Substitutions in a nanobody directed at phosphoribosylglycinamide formyltransferase

A loop methionine was the most distinctive residue of the site on the target, phosphoribosylglycinamide formyltransferase from Alphaproteobacteria. Its flexible, nonpolar side chain belonged to a surface that also offered leucines and many polar or charged groups. All structures and binding outcomes described here came from computation, and none from experiment.

Target sequence: MATKIAVIISGEGSNLQALINACADKEFPANIVLVISNNPEANGLKKADAAGIQREIIYEDRHSTRESFDEEMTDYMKSAGIDLICLAGFMRLFSPKFVNDWQDKIINIHPSLLPAFKGLNVHSRVLKMGTMFSGCTVHFVRPDVDDGPILIQSVVPVLPNDSKETLGARVLAQEHIIYPMAVRWIAENRVKVVSCHTEIQGSIKQPHSVINPYENS

Starting nanobody: QVQLVESGGGLVQAGGSLRLSCAASESLDDSYTVGWFRQAPGPEREFVATIIFDKNLKYYRNSVKGRFTISRDNAKNTVYLQMNNMKPEDTAVYYCAAYEGYYSTEVSDYKYWGQGTQVTVSS

Co-folded model of the target and the binder:
């Protein structure tokens, strides 16, 4: 029985589209059955409509507390039988109760090599600091922002003359690869959360070291 | 130390328009979220609109959607609130607020606040 996913968005939802594309493969062990937005103007809602996926909007001004907002979200997800929550550009903090109620069932993708460059404005900060590598991270959500057990990371080089746009596009391309991979592993019951780490079961290989910049000699 | 100064408040007739400005004392990079809040007679400031600079992502209180527009002029370090088709219930002191972080409607999440500007909508 396929894993039922909710995808939570605030904006464009390019990672939502990547997950939609992955779920279109009949062999992919998960289905997106619900998209929730806290923003009625989110372009990702159009992506849900185009894919025929149920979508819901939760309006902030109908809730006096963060917890009340999150309870409406939980009600939708329980009604839909959600097994896994995937954040895709969701720009709102959860209440501690919500994170606890859905412990280890919420994953996020962040456009940096966590724990480096937590928070917003990542690509500009990477360029400003002069780091030679960047990337993206899929992780379980814990109460602290960008601070949970990591499932997978992808590394990209920072190139000479990168702008935040060119670096961002390079990272985003990797996000679209590793986010479906992480979802697949969870849906195949291959992920075990052990304290602050994850263990991925099955045939897993390790990469070689990478050097940037390098010189052929 | 960021200082915020609101301007553009005043008296307007119902159905009219007004544009509020929030000038920052220094350039706010894309780590910032800026929001407009308002306080009518009563105890609480209420969320009106917010812009997350990172993605130019905009949120509105449902009662102002379609009538109000939040925008950013990066060159002037200014955020605007364009208020169209104003109603008597829009009468309030409007506050600009900012912090580094995600979208929030909670007053306690915002670190920097302006002094407020009065907006009065006559019927």
């Amino acid at each position: 029985m396929a894993t039922k996913i909710a995808v939570i968005i605030s904006g464009e939802g390019s990672n939502l589209q990547a997950l939609i594309n992955a779920c279109a493969d009949k062999e992919f062990p998960a289905n997106i059955v619900l998209v929730i937005s806290n923003n009625p103007e989110a372009n990702g809602l159009k992506k849900a409509d185009a894919a025929g996926i149920q979508r819901e909007i939760i309006y902030e001004d109908r809730h006096s507390t963060r917890e009340s907002f999150d309870e409406e979200m939980t009600d939708y997800m329980k009604s839909a039988g959600i097994d896994l929550i995937c954040l895709a550009g969701f720009m709102r903090l959860f209440s501690p109760k919500f994170v606890n109620d859905w412990q280890d069932k919420i994953i996020n993708i962040h456009p940096s090599l966590l724990p480096a460059f937590k928070g917003l404005n990542v690509h500009s900060r990477v360029l400003k600091m002069g780091t030679m590598f960047s990337g993206c991270t899929v992780h379980f959500v814990r109460p602290d922002v960008d601070d949970g057990p990591i499932l997978i990371q992808s590394v990209v080089p920072v190139l000479p003359n990168d702008s935040k746009e060119t670096l961002g596009a390079r990272v985003l391309a990797q996000e679209h690869i590793i986010y479906p991979m992480a979802v697949r592993w969870i849906a195949e019951n291959r992920v075990k959360v052990v304290s602050c780490h994850t263990e991925i079961q099955g045939s897993i290989k390790q990469p070689h070291s990478v050097i940037n910049p390098y010189e052929n000699s | 130390q960021v200082q915020l100064v609101e301007s553009g408040g005043g008296l307007v007739q119902a159905g009219g328009s007004l544009r509020l400005s929030c000038a920052a004392s220094e350039s706010l990079d894309d780590s910032y979220t800026v929001g407009w809040f308002r306080q009518a007679p009563g105890p609480e400031r209420e969320f009106v609109a917010t812009i997350i600079f990172d993605k130019n992502l905009k949120y509105y209180r449902n009662s102002v959607k379609g009538r109000f527009t939040i925008s950013r002029d990066n060159a002037k370090n200014t955020v605007y609130l364009q208020m169209n088709n104003m109603k008597p219930e829009d009468t309030a002191v409007y506050y600009c607020a900012a912090y580094e972080g995600y979208y929030s409607t909670e007053v306690s999440d915002y670190k920097y606040w302006g002094q407020g500007t009065q907006v009065t909508v006559s019927s």

Residues are numbered sequentially along each chain, without an antibody numbering scheme. In the starting model the methionine, target M91, met binder I52 and L57 of CDR2 and Y102 of CDR3, while its backbone hydrogen-bonded to that of binder Y103. Salt bridges joined binder D30, K65 and D109 to target K164, E41 and R66, respectively. Each mutant was made from the best design so far, the incumbent, and compared with it.

1. Y103F, in CDR3, was computed to be highly favorable and became the incumbent. The phenylalanine still rested against target E60 and kept the backbone hydrogen bond with M91, although it lacked the tyrosine's packing against R92. The contacts alone did not explain the gain; possibly the hydroxyl had been costly to shield from water.

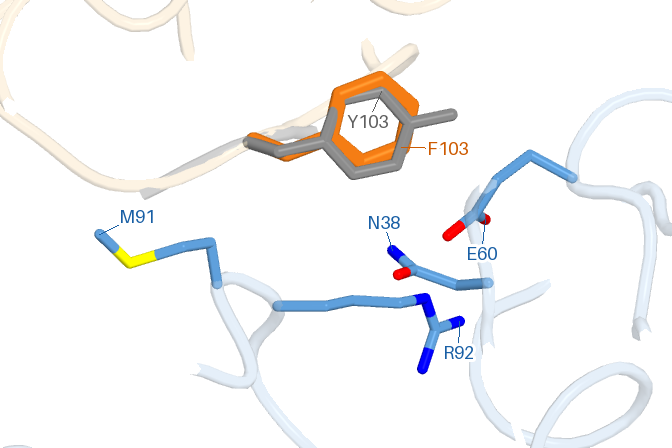
The Y103F substitution, with the old side chain in gray, the new one in orange and target N38, E60, M91 and R92 in blue. The close-ups each come from a single predicted structure, whose polar contacts are dashed; the text counts only contacts that most of the models share.

2. The neighbouring CDR3 mutant S104Y was expected to be a weaker binder. Serine had only grazed target R66, and tyrosine merely brushed N38, E60, M91 and R92. Meanwhile binder Y102 left target L93, and binder F103 lost its backbone bond with target M91, suggesting that the bulky ring displaced the loop.

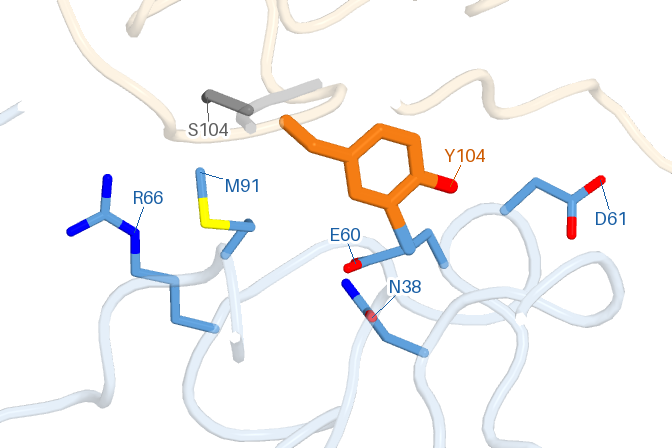
S104Y among target N38, E60, D61, R66 and M91.

3. In CDR1, S31D was computed to be strongly unfavorable. Like serine, aspartate lay at the fringe of target L120 and N121, and it approached R125 without forming a salt bridge. Binder K76 also came near target K164. Repulsion between those lysines, or the cost of an unpaired carboxylate, may have contributed.

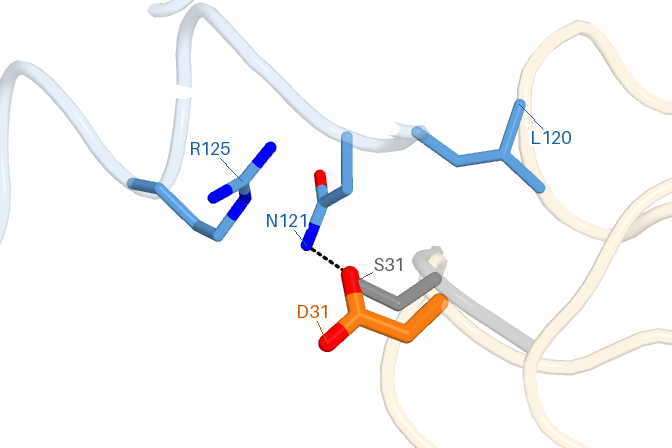
S31D beside target L120, N121 and R125.

4. With D54T in CDR2, the nanobody was expected to bind much more weakly. Threonine preserved the aspartate's packing against target L120 and its hydrogen bond to the N121 backbone, but binder L57 lost contact with target M91. The aspartate's charge or shape therefore seemed to matter beyond its direct contacts.

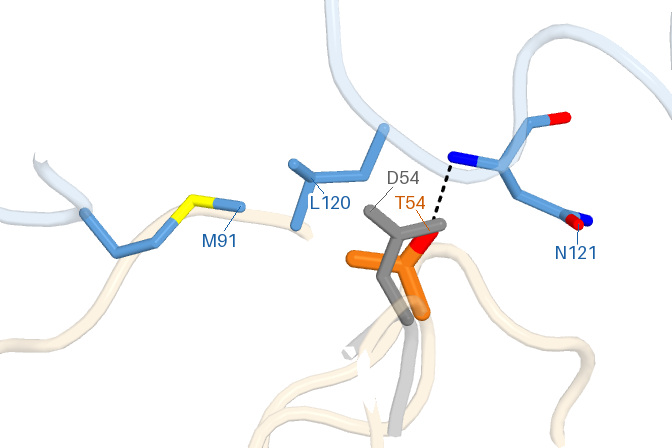
D54T with target M91, L120 and N121.

5. The CDR2 substitution I52F was computed to be very unfavorable. Isoleucine had lain against target M91, whereas the mutant could not be placed reliably on the target. Its contacts were thus unknown, though a rigid ring may have been too large for the space beside the methionine.

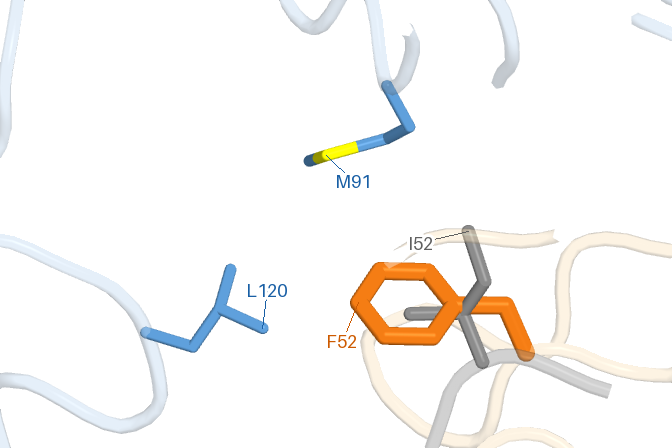
I52F shown with target M91 and L120.

6. A far weaker binder was expected from D54Q in CDR2. Glutamine retained the contacts with target L120 and the N121 backbone and also reached M91. Elsewhere, binder N62 met target Y59, while binder Y102 parted from target V145. As with threonine, a neutral hydrogen-bonding group appeared unable to replace the short carboxylate.

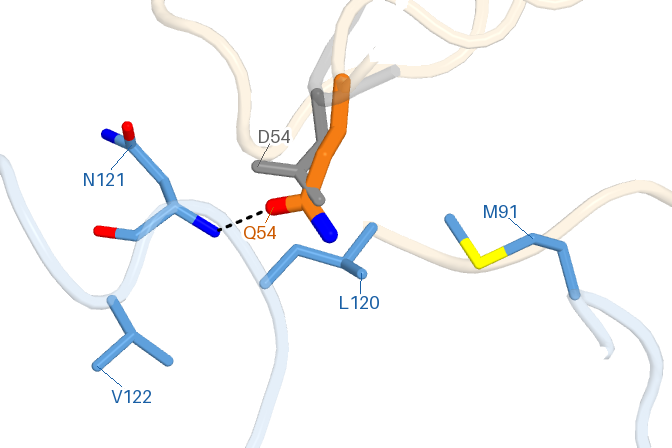
D54Q near target M91, L120, N121 and V122.

7. F103L, in CDR3, was computed to be unfavorable. Leucine maintained the packing against target E60 and the backbone bond with M91, and binder Y59 and T105 also settled against E60. These additions evidently did not compensate, perhaps because a flat ring fitted here better than a branched chain.

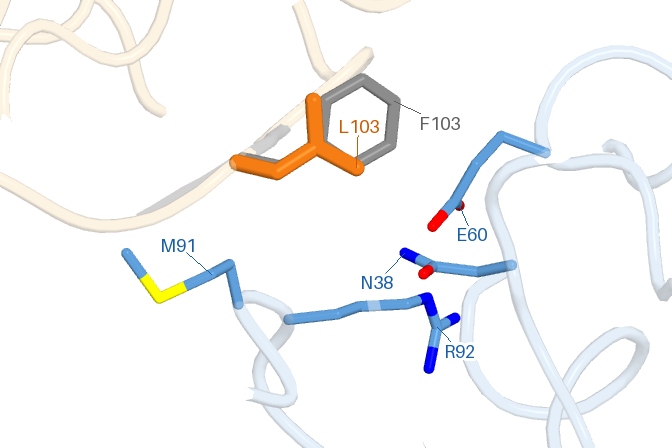
F103L with target N38, E60, M91 and R92.

8. The CDR2 mutant L57Y was expected to be a much weaker binder. Tyrosine covered target S10 and M91, as leucine had, and extended to G11, while binder E106 gained a hydrogen bond to the backbone of target R66. The contacts left the penalty unexplained, although the larger side chain may have crowded the target loop.

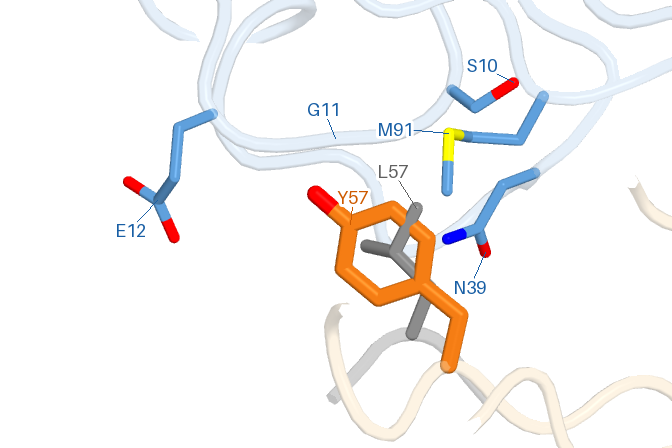
L57Y alongside target S10, G11, E12, N39 and M91.

9. Truncation in CDR3 by F103A was computed to be strongly unfavorable. The backbone bond with target M91 survived, but this position no longer packed against E60. New contacts from binder T105 to target E60 and from binder E106 to the target R66 backbone did not offset the change, implying that the ring itself contributed.

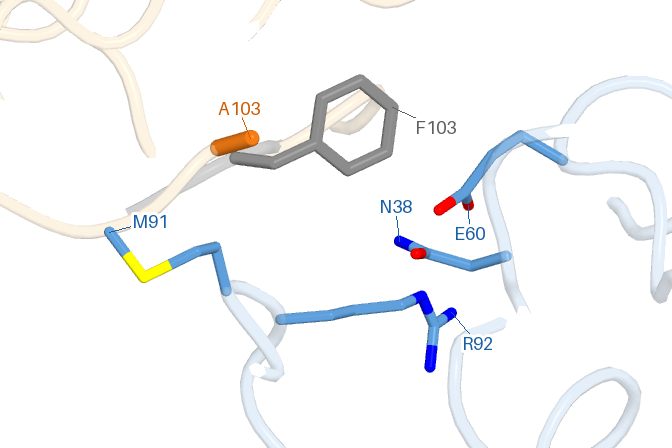
F103A amid target N38, E60, M91 and R92.

10. Weaker binding was expected for S31R in CDR1. Arginine turned the serine's glancing contact with target L120 into real packing, and binder E106 engaged target R66. However, the new positive charge sat near target R125, and repulsion may have outweighed those gains. Since aspartate had also fared poorly, charge sign was unlikely to be the whole explanation.

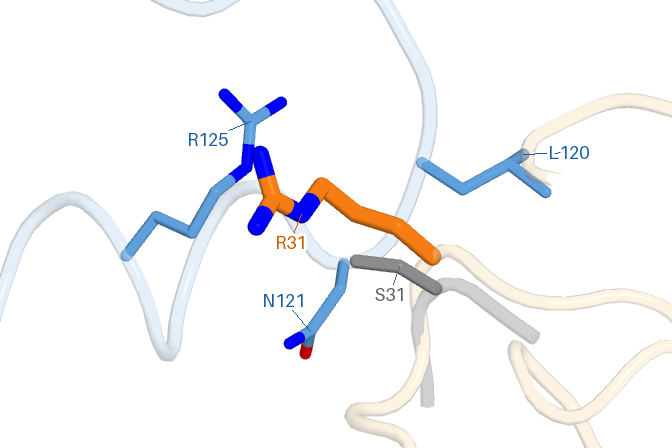
S31R next to target L120, N121 and R125.

11. L57A, in CDR2, was computed to be unfavorable. Alanine gave up the leucine's packing against target S10 and M91 and made no lasting contact. Binder Y59 also left target N38, though binder N62 reached target Y59. Taken with the tyrosine mutant, this suggested a preference for a medium-sized hydrophobic side chain.

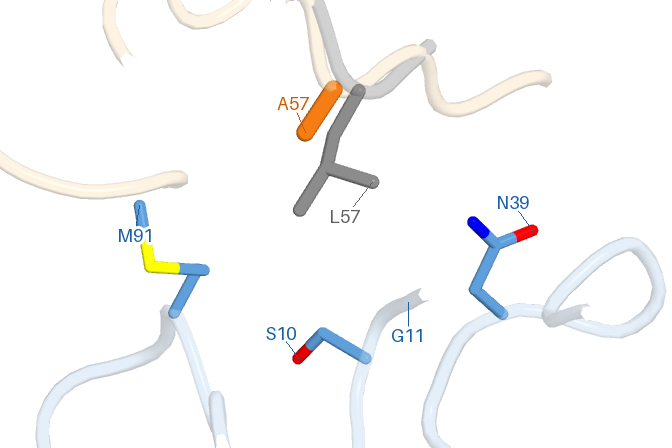
L57A with target S10, G11, N39 and M91.

12. The CDR3 substitution G101N was computed to be roughly neutral and was not retained. Glycine had skimmed target L120, and asparagine made only marginal contact with L93, L120 and V145. The position apparently had room for this side chain but offered it no useful partner.

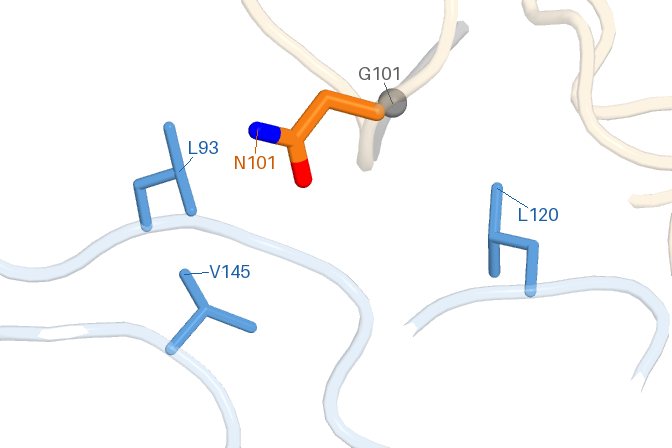
G101N near target L93, L120 and V145.

13. Y59I, in the binder's CDR2, was expected to give a stronger binder, and it joined Y103F in the incumbent. Isoleucine stayed against target N39 but relinquished the tyrosine's hydrogen bond to S10 and its contact with N38. Binder N62 and T105 gained packing against target Y59 and E60, respectively, so the smaller residue may have let nearby parts of the interface seat more closely.

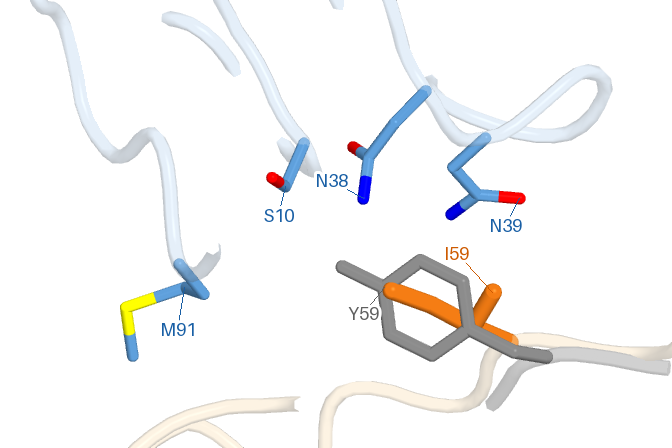
Binder Y59I with target S10, N38, N39 and M91.

14. For F103V in CDR3, the computed effect was highly unfavorable. In the incumbent, phenylalanine lay against target E60 and R92 and formed the backbone bond with M91. The mutant yielded no trustworthy arrangement of the complex, but the outcome agreed with the poor results for other smaller, aliphatic residues here.

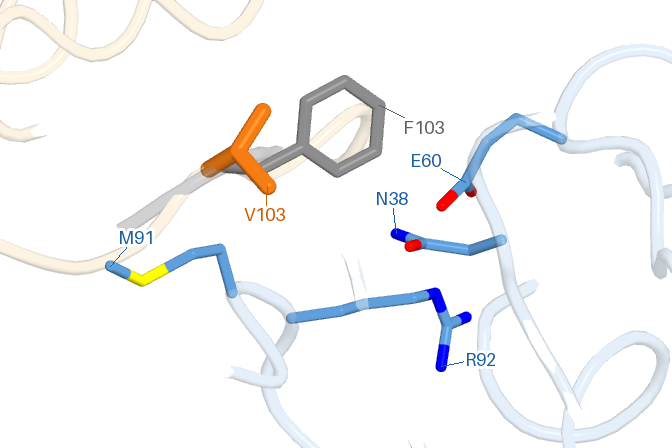
F103V shown with target N38, E60, M91 and R92.

15. Y99R, in CDR3, was computed to be favorable and was carried forward. Tyrosine had made no persistent contact, and arginine only brushed target L93. Elsewhere, binder F47 met target E60, binder K65 formed a salt bridge with target E41, and binder Y102 exchanged target V145 for R92. The benefit was therefore probably indirect, arising from a shift in the loop or the whole nanobody.

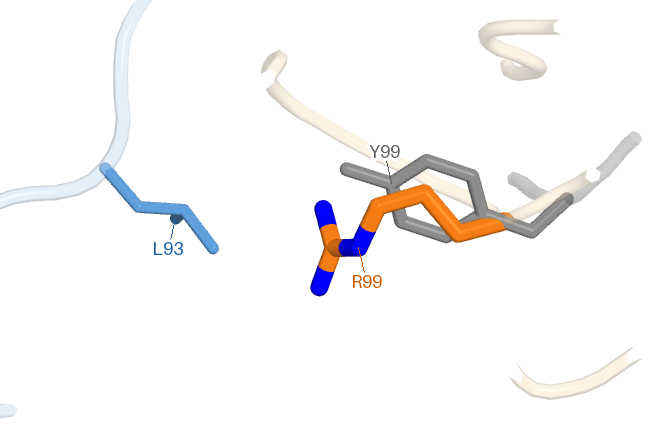
Y99R beside target L93.

16. The CDR2 mutant D54F was expected to bind far more weakly. Phenylalanine spread across target M91, L120 and N121, but its side chain could not keep the hydrogen bond to the N121 backbone. Removal of the carboxylate was common to every substitution here and offered the simplest interpretation of all three.

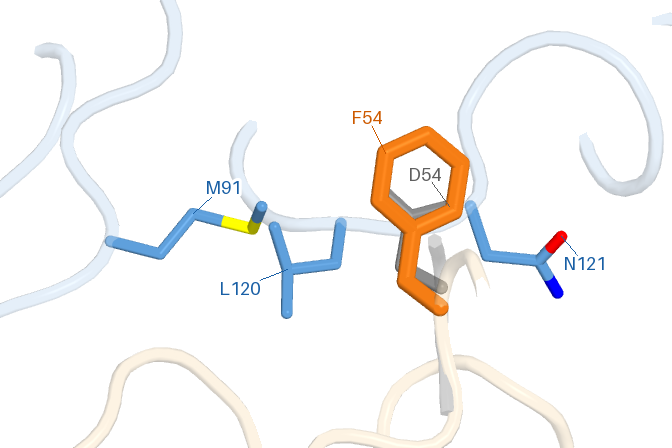
D54F among target M91, L120 and N121.

17. I52V, a conservative change in CDR2, was computed to be unfavorable. Where isoleucine had packed against target M91, valine scarcely reached M91 or L120. Also lost were the incumbent's backbone bond from binder F103 to target L93, the hydrogen bond from binder T105 to target R92, and the packing of binder E106 against target T65. A snug fit at the methionine may thus have helped to position CDR3.

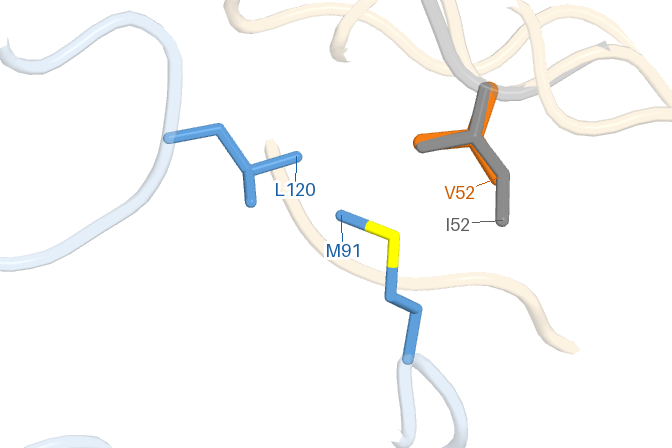
I52V with target M91 and L120.

18. In CDR1, S31N was expected to produce a weaker binder. Asparagine replaced the serine's faint contacts with target L120, N121 and R125 by a hydrogen bond to the L120 backbone, but binder I59 separated from target N39. All replacements tried here were larger than serine, so size may have mattered more than an added bond.

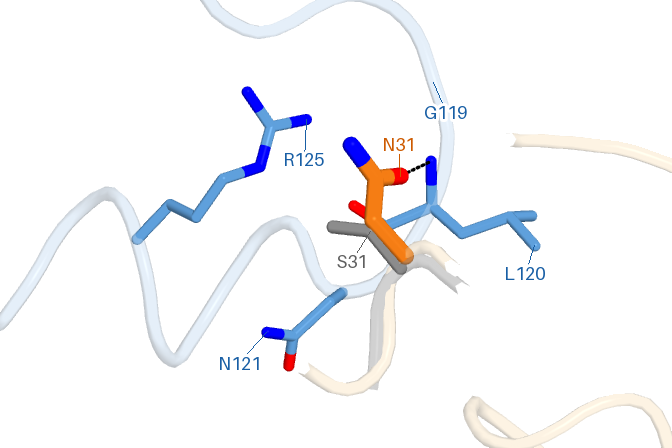
S31N near target G119, L120, N121 and R125.

The best design overall combined Y103F, Y59I and Y99R. It was expected to be a much stronger binder than the starting nanobody, and its interface was predicted with confidence.

Final nanobody: QVQLVESGGGLVQAGGSLRLSCAASESLDDSYTVGWFRQAPGPEREFVATIIFDKNLKIYRNSVKGRFTISRDNAKNTVYLQMNNMKPEDTAVYYCAAREGYFSTEVSDYKYWGQGTQVTVSS

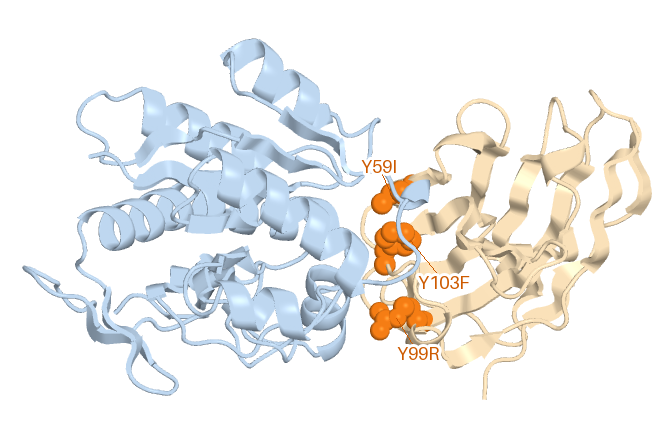
The whole final complex, with the target in pale blue, the binder in pale orange and side chains that differ from the start as orange spheres.

The predictions favored a close hydrophobic fit around target M91, supplied by binder I52 and L57, with Y102 alongside. At binder position 103 they favored phenylalanine, whose ring lay against target E60 and R92 while its backbone bonded to M91 and L93. Beside target L120 and N121, they preferred aspartate at binder position 54 and a small serine at 31. Isoleucine at 59 and arginine at 99 were each preferred to tyrosine, apparently through effects elsewhere in the interface. Salt bridges from binder D30, K65 and D109 were present in the final model, although these positions, like 102, were never varied.

The predictions argued against enlarging or shrinking binder residues 52 and 57, removing the carboxylate at 54, hydroxylating the ring at 103 or making that residue aliphatic, and introducing larger residues at 31 or tyrosine at 104. Several mutants gained contacts yet were expected to bind more weakly, so matching side-chain size and chemistry to each position appeared to matter more than touching more of the target.